Client: The target is the pilus assembly protein PilZ: MVDNDRRVHSRTALSAKVKVVHEQFGEFVFSTRDISDGGVFIVLNDEPFAPQLGDKVTVQVQGLPVPAPTLDMVVVRQTNDGFGLQFDQNDE

The starting antibody Fv, numbered sequentially along each chain, is: VH: QVQLQESGPGLVEPSGTLSLTCAVSGGSVSSNYAWTWVRQTPGTGLEWIGEIDNLEKTDYNPSLKSRVTISVDKSKNQFSLKLSSVIAADTAAYYCARLDQRKAKIDYWGQGTLVTVSS VL: DIQMTQSPSSLSASVGDRVSITCRASQNVNKNFNWYQQKPGKAPKLLINAASKLQSGVPSRVSGSGSGTDFTLTISSLQSEDFATYYCQQIYILPITFGQGTKVEIK

The predicted pose of the binder on its target:
């Protein structure tokens, strides 16, 4: 069996700030727990953000000397600690 | 279409390891889904055990987290469950299933396999 | 963990009856909520996703409603193939949890 750590997308444990915009809940700035080629995990503390799974959001990394691109993402998972986003893909 | 089939020993000794494999056909374990294990007893009903997604990220039920490992074998198009240190309360029907994270549903289930923990 | 409480635990009904099953979540799950049907010896079968979206092949006499904490599954005119056990499920916050089930039996 191939080692899962070696087959997993590159994942950075660095905390970053991201702006997340949701059509209904508006705009929030969250800290991340991890970032990878496939997605990002957002730390949720007391923010009033309770999306439906499958909801689309836009995400932009904050604090860079040049504005980061705005990324289209989908809410795919929630825990008590926060929620997971994946890149928006057009596959059914 | 997509089909899931559990296999593995139906009898496990107490303190041993429950080990099951789910074969996927009509689809790929590498696709953008979470590959899930659920168990069922008359006493506890349906209980989500955990899952592994296409990035091989695992999430486990906190009640079982210390004893559970879910893994994927992409070359065989299979995913597996190991539950260590089993006790009588682990006797259940075990299902593998596909979870669509984007639509928030479990859409395909295996037939289920009974595993009995008995000396 | 989010507890899912179904009511009633069982019911007896005749073909043609209207039946309703309720499910209460211990905290808000929005519409991240599903209904499953299970017949003896079979795996659960998804009926309704997102509280109210009927799955392909599910007859229109089956419907779901609700959001937040209170959800209802309704079968408007019970048929012989509807005698089964029904489970609710929240899929909002891990761990995923299910209701204890409601057995629908022939009167």
């Amino acid at each position: 069996m191939v080692d899962n750590d070696r087959r997993v997308h590159s994942r950075t444990a660095l905390s970053a700030k991201v702006k997340v915009v949701h059509e209904q809940f508006g705009e929030f700035v969250f800290s991340t727990r991890d970032i990878s080629d496939g997605g990002v995990f957002i730390v949720l503390n007391d923010e009033p953000f309770a999306p439906q799974l499958g909801d689309k959001v836009t995400v932009q990394v904050q604090g860079l000397p040049v504005p980061a691109p705005t990324l289209d993402m989908v809410v795919v998972r929630q825990t008590n600690d926060g929620f997971g986003l994946q890149f928006d893909q057009n596959d059914e | 279409q997509v089909q899931l089939q559990e296999s593995g020993p139906g009898l496990v000794e107490p303190s041993g390891t429950l080990s099951l494999t789910c074969a996927v056909s009509g689809g790929s374990v590498s696709s953008n889904y979470a590959w899930t294990w659920v168990r069922q007893t008359p006493g506890t009903g349906l209980e989500w055990i955990g899952e592994i997604d296409n990035l091989e990220k695992t999430d486990y039920n906190p009640s079982l987290k210390s004893r559970v490992t879910i893994s994927v074998d992409k070359s065989k198009n299979q995913f597996s469950l190991k539950l260590s240190s089993v006790i009588a309360a682990d006797t259940a029907a075990y299902y593998c299933a596909r979870l669509d994270q984007r639509k928030a549903k479990i859409d395909y289930w295996g037939q289920g396999t009974l595993v009995t923990v008995s000396s | 963990d989010i507890q899912m409480t179904q009511s009633p635990s069982s019911l007896s009904a005749s073909v043609g009856d209207r039946v309703s099953i309720t499910c209460r979540a211990s905290q808000n799950v929005n519409k991240n909520f599903n209904w499953y049907q299970q017949k003896p010896g079979k795996a659960p079968k998804l009926l309704i996703n997102a509280a109210s979206k009927l799955q392909s092949g599910v007859p229109s006499r089956v419907s779901g409603s609700g959001s937040g904490t209170d959800f209802t599954l309704t079968i408007s005119s019970l048929q012989s193939e509807d005698f089964a056990t029904y489970y609710c499920q929240q899929i909002y916050i891990l761990p995923i949890t299910f209701g204890q089930g409601t057995k629908v039996e022939i009167k």

Consultant: Every structure and outcome here comes from a structure prediction model, with no binding measured.

Client: VL I93, in CDR-L3, rests against target Q78 and T79. Does the binder attach better after I93S?

Consultant: No, it is predicted to attach less well, with no reliable pose. Serine probably offers too little nonpolar surface.

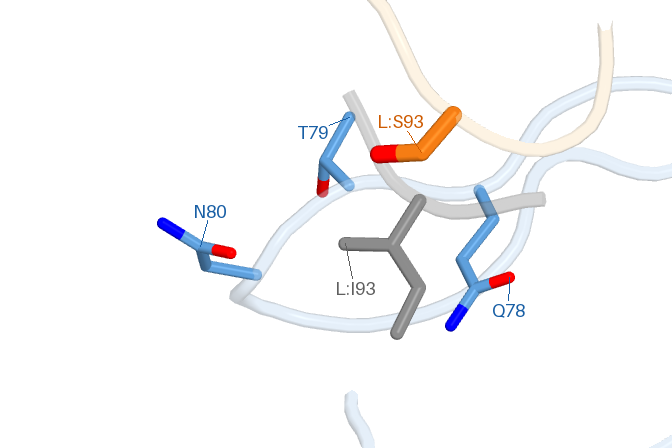
VL I93S beside target Q78, T79 and N80, with the old side chain gray, the new one orange and the target's residues blue. The close-ups each come from a single predicted structure, whose polar contacts are dashed; a bond that most other predictions lack is treated as absent in the text.

Client: VL L94 touches target R77 and T79 and hydrogen-bonds to Q78, backbone to backbone. Is the binder improved by L94R?

Consultant: It appears not; predicted binding worsens. The mutant cannot be placed confidently, but a long, charged side chain may disturb that close backbone pairing.

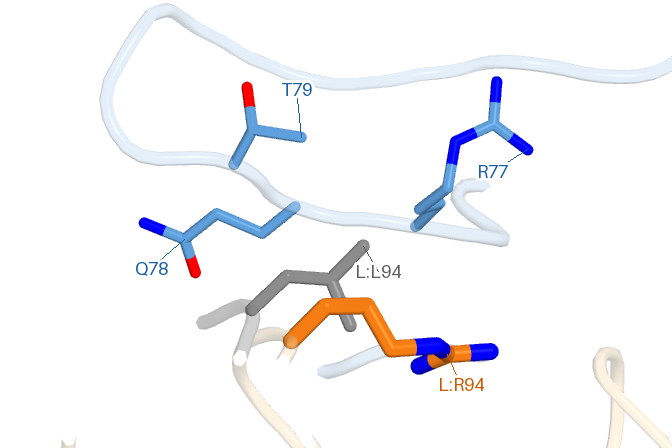
VL L94R with target R77, Q78 and T79.

Client: VH R102, in CDR-H3, contacts target V74, hydrogen-bonds to the F87 backbone and forms a salt bridge with D88. Is R102N a gain-of-affinity mutation?

Consultant: No, it reduces predicted affinity and leaves the pose uncertain. Asparagine presumably lacks the reach and charge for those contacts.

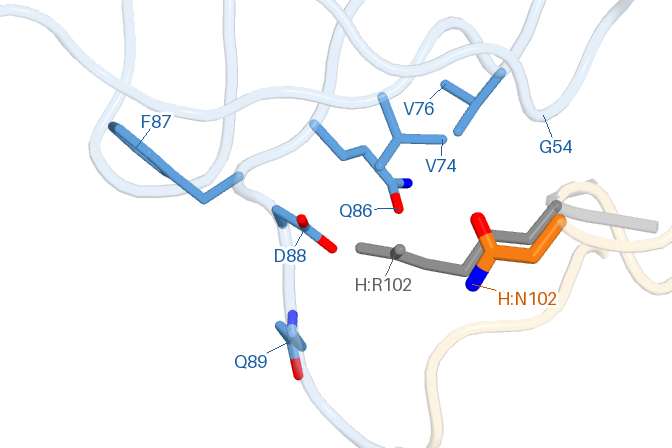
VH R102N laid onto the parent's pose, with target V74, F87 and D88.

Client: Back at VL I93, against target Q78 and T79, what is the net effect of I93A?

Consultant: A net loss in computed binding, without a dependable pose. Alanine is nonpolar yet also loses, suggesting that isoleucine's bulk matters.

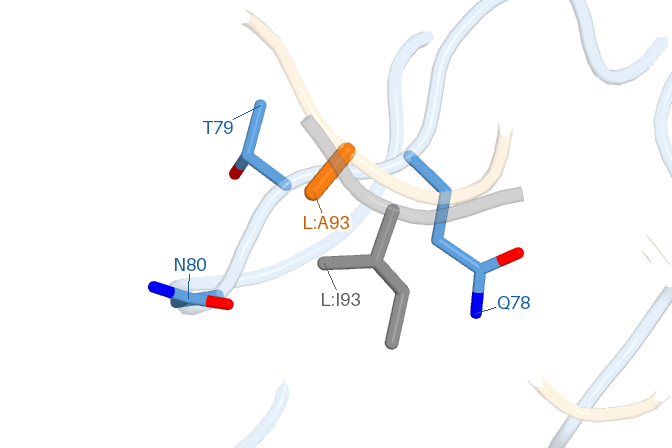
VL I93A with target Q78, T79 and N80.

Client: VH N32, in CDR-H1, hydrogen-bonds to target Q86. Does N32R make the binder attach better?

Consultant: Yes, far better in the prediction, and this mutant becomes the parent sequence. Arginine lies along target Q89, N90 and D91, bonding to the Q89 backbone and forming a salt bridge with D91. Its length and charge seem to suit this acidic loop. Target Q86 gains hydrogen bonds from VH D53 and N54 and contact with VH L55, while VH Q101, VL N32 and VL Y92 each lose a hydrogen bond.

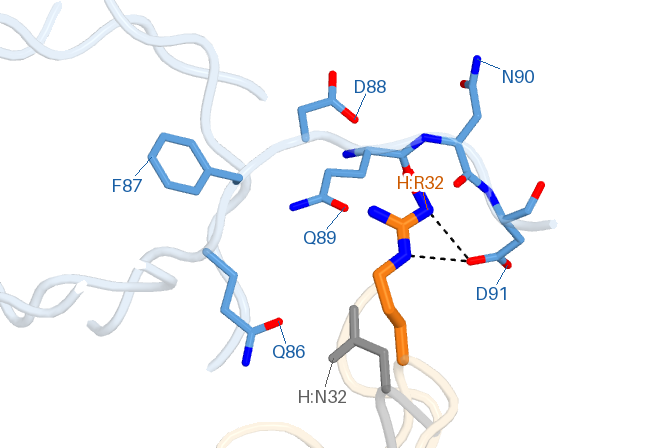
VH N32R with target Q86, Q89, N90 and D91.

Client: In this parent sequence, VL I93 still meets target Q78 and T79. Is I93S an improvement here?

Consultant: It appears not; modelled binding worsens greatly, and no trustworthy pose emerges. VH R32 apparently cannot compensate for removing that packing.

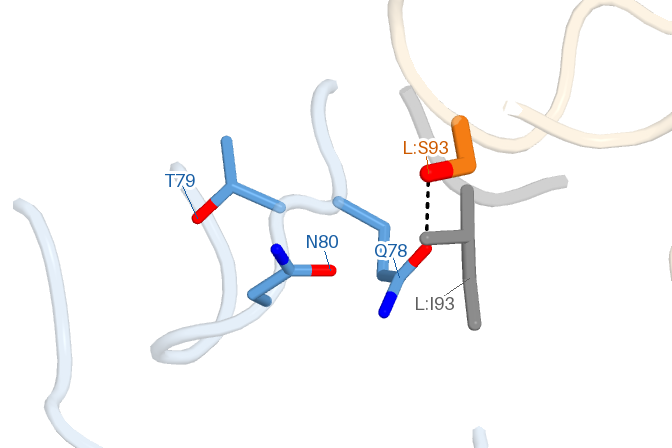
VL I93S with target Q78, T79 and N80.

Client: VL N32, in CDR-L1, touches target L53 and hydrogen-bonds to its backbone. Does N32L raise affinity?

Consultant: No, predicted affinity falls sharply. Leucine leans on target Q52, but its side chain cannot bond to the L53 backbone, which likely explains the drop. VL K31 also loses its bond to target Q52, and VL Y92 its packing against target Q78.

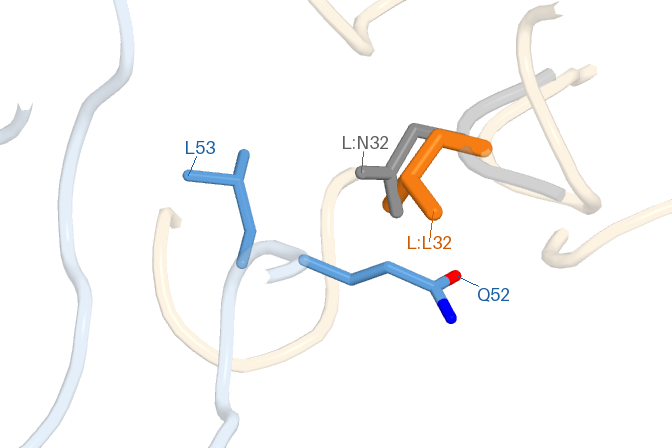
VL N32L with target Q52 and L53.

Client: VH R102 now hydrogen-bonds to target Q86 and the F87 backbone. What is the net effect of R102N on this parent sequence?

Consultant: A large net loss in predicted binding. Asparagine only grazes target L53, G54, V74 and D91, and VH R32 loses its bond to target Q89. Again, the side chain seems too short.

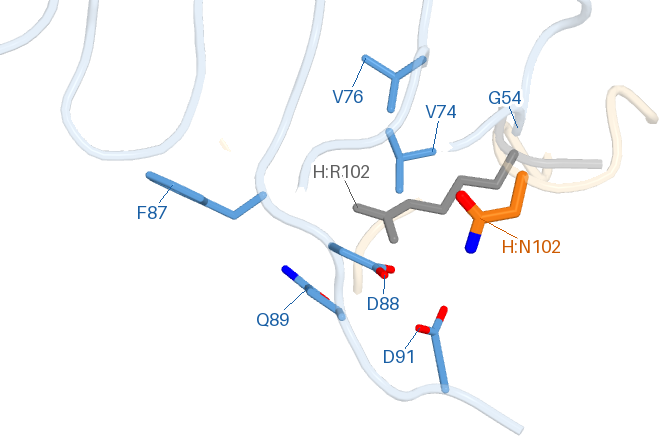
VH R102N with target G54, V74, F87 and D91.

Client: VH D53, in CDR-H2, forms a salt bridge with target R77 and a hydrogen bond with Q86. Is attachment better after D53F?

Consultant: No, it is predicted to be weaker. Phenylalanine lies against target R77 but makes neither polar interaction, and VH R32 and L55 lose contacts. New hydrogen bonds from VL Y92 to target P51 and Q78 apparently do not repay that.

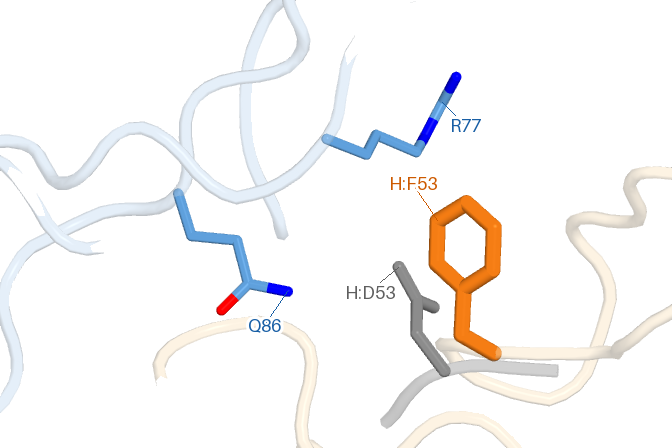
VH D53F with target R77 and Q86.

Client: VL K31, in CDR-L1, hydrogen-bonds through its backbone to target Q52. Does K31S improve the binder?

Consultant: It appears not; predicted binding hardly changes, so lysine stays. Serine keeps the same backbone bond, which probably makes the side chain unimportant.

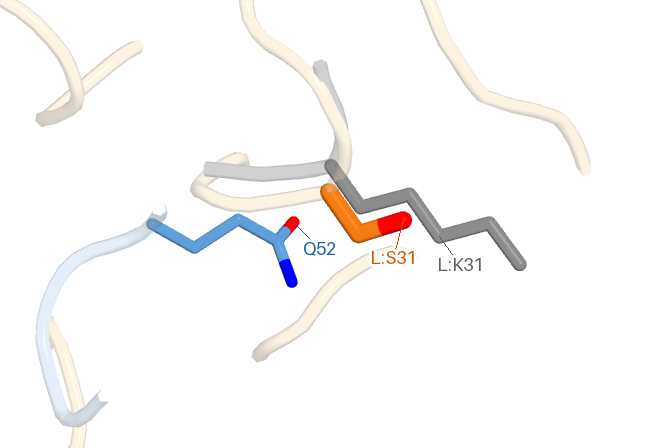
VL K31S with target Q52.

Client: VL I91, in CDR-L3, only brushes target L53. Is I91L a gain-of-affinity mutation?

Consultant: No, computed affinity is about the same, and isoleucine stays. Leucine makes equally slight contact, so there seems little to gain or lose.

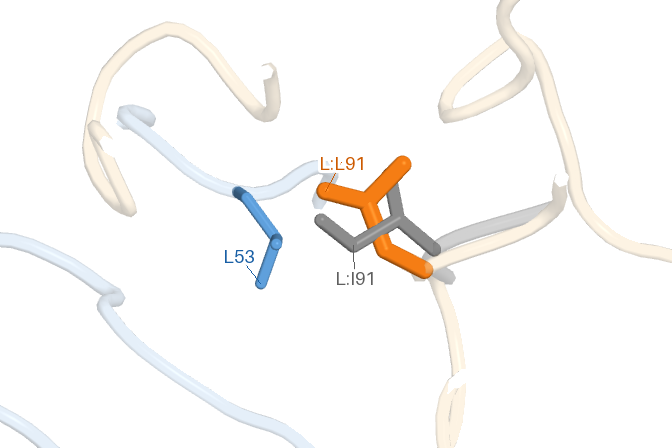
VL I91L with target L53.

Client: VH L55, in CDR-H2, sits against target G38 and Q86. What is the net effect of L55S?

Consultant: A large net loss in modelled binding. Serine merely skims target R11, VH R32 lets go of target Q89, and the salt bridge to target R77 shifts from VH D53 to VH E51. New CDR-H3 hydrogen bonds apparently cannot replace leucine's close fit over the glycine.

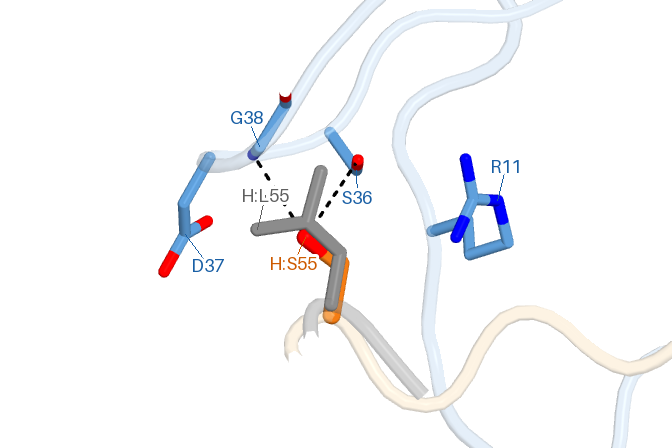
VH L55S, the parent laid onto the mutant's pose, with target R11, S36, D37 and G38.

Client: VH Y33, in CDR-H1, has only glancing contact with target D91. Does the binder attach better after Y33P?

Consultant: No, it is expected to attach far less well. Proline makes no lasting contact, VH R32 loses its bond to target Q89, and VH D53 its links to target R77 and Q86. Although other contacts form, proline may distort the loop carrying VH R32, or remove support that the ring provides.

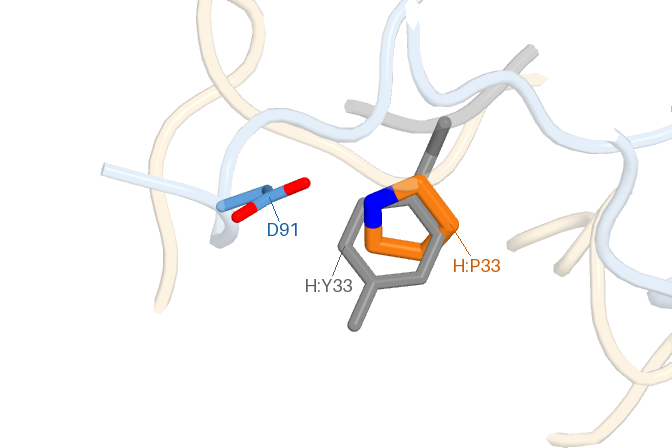
VH Y33P with target D91.

Client: Returning to VH L55, against target G38 and Q86, is the binder improved by L55Y?

Consultant: It appears not; predicted binding worsens. Tyrosine covers target D37 and G38 and hydrogen-bonds to Q89, but VH D53, N54 and Q101 each lose a polar contact, despite gains elsewhere. The ring may preserve some packing that serine cannot, while displacing its neighbours.

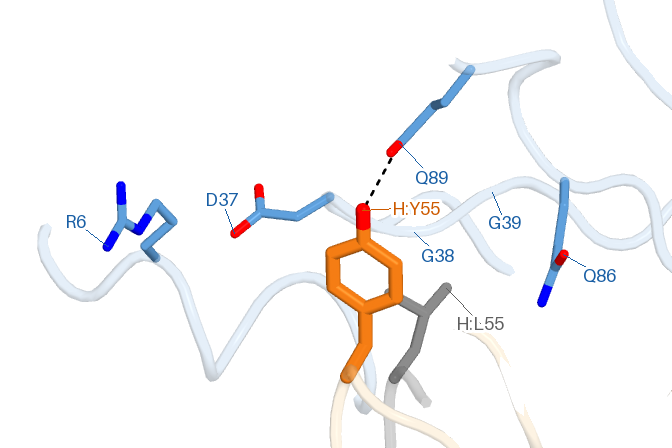
VH L55Y with target D37, G38, Q86 and Q89.

Client: VL N30, in CDR-L1, lies against target Q52. Does N30S increase affinity?

Consultant: No, predicted affinity is essentially unchanged, so asparagine stays. Serine keeps the contact and hydrogen-bonds to target Q52, but VL K31 loses its own bond there, plausibly an even trade.

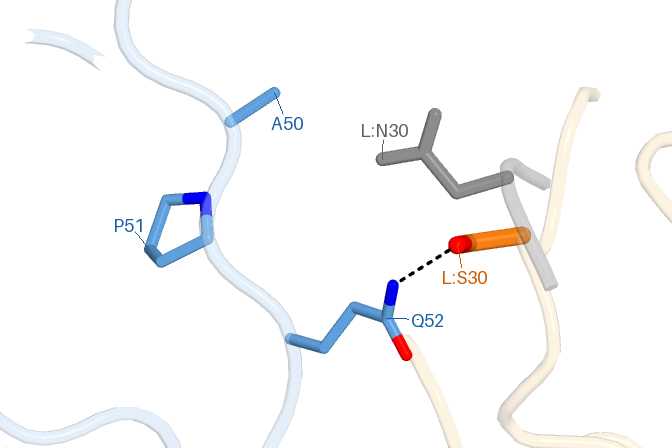
VL N30S with target A50, P51 and Q52.

Client: VL I91 scarcely reaches target L53. What is the net effect of I91H?

Consultant: No net effect on computed binding, so it is not kept. Histidine also just grazes target L53. Contacts gained by VH R102 and VL L94 may offset those lost by VH R32 and Q101.

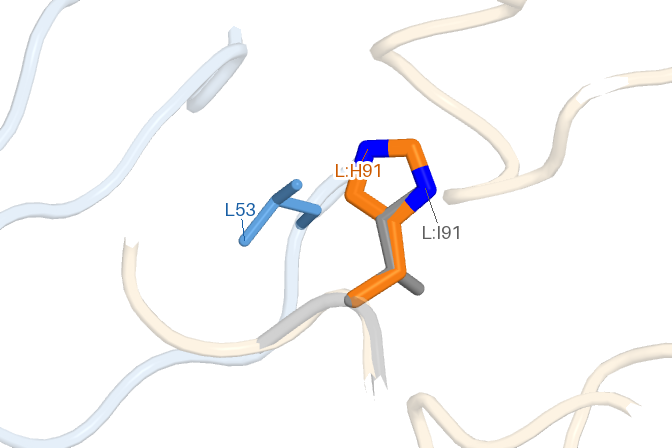
VL I91H with target L53.

Client: VL N32 still contacts target L53 and bonds to its backbone. Is attachment better after N32Q?

Consultant: Yes, it is predicted to be better, and the mutation joins the parent sequence. Glutamine keeps both interactions and also packs against target Q52, whose hydrogen bond passes from the VL K31 backbone to that of VL N30. It seems to combine the contact leucine makes with the amide leucine lacks.

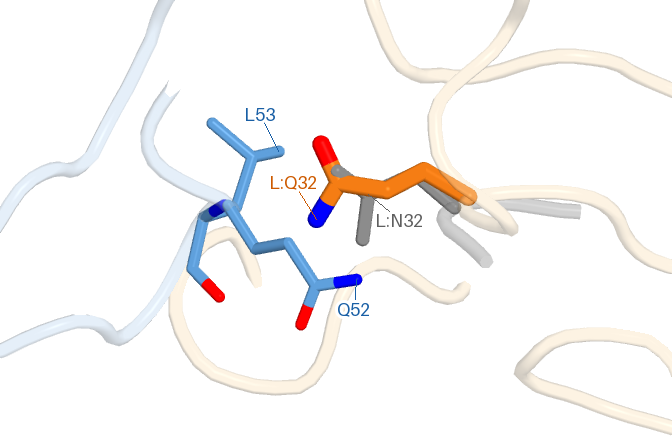
VL N32Q with target Q52 and L53.

Client: Which design is best overall?

Consultant: VH N32R/VL N32Q, which has a confidently modelled interface and is predicted to bind far better than the start: VH: QVQLQESGPGLVEPSGTLSLTCAVSGGSVSSRYAWTWVRQTPGTGLEWIGEIDNLEKTDYNPSLKSRVTISVDKSKNQFSLKLSSVIAADTAAYYCARLDQRKAKIDYWGQGTLVTVSS VL: DIQMTQSPSSLSASVGDRVSITCRASQNVNKQFNWYQQKPGKAPKLLINAASKLQSGVPSRVSGSGSGTDFTLTISSLQSEDFATYYCQQIYILPITFGQGTKVEIK

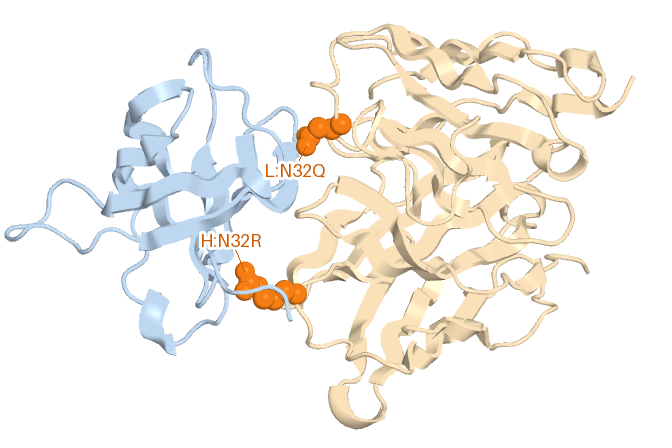
The whole final complex, target pale blue and binder pale orange, with VH R32 and VL Q32 as orange spheres.

Client: What does this target want from a binder?

Consultant: The predictions favor long, positive side chains at two places: VH R32 for the backbone of target Q89 and N90, and VH R102 for target V74, Q86 and F87. They favor acidic VH D53 facing target R77 and Q86, and an amide at VL 32, preferably glutamine, for the target L53 backbone. Medium-sized hydrophobic residues supply the packing: VH L55 on target G38 and Q86, and VL I93 and L94 along target Q78 and T79.

The mutations tried at VL 30, 31 and 91 make little difference. The predictions disfavor shortening VH R102, shrinking VL I93 or VH L55, placing aromatic rings at VH 53 or 55, and introducing leucine at VL 32, arginine at VL 94 or proline at VH 33.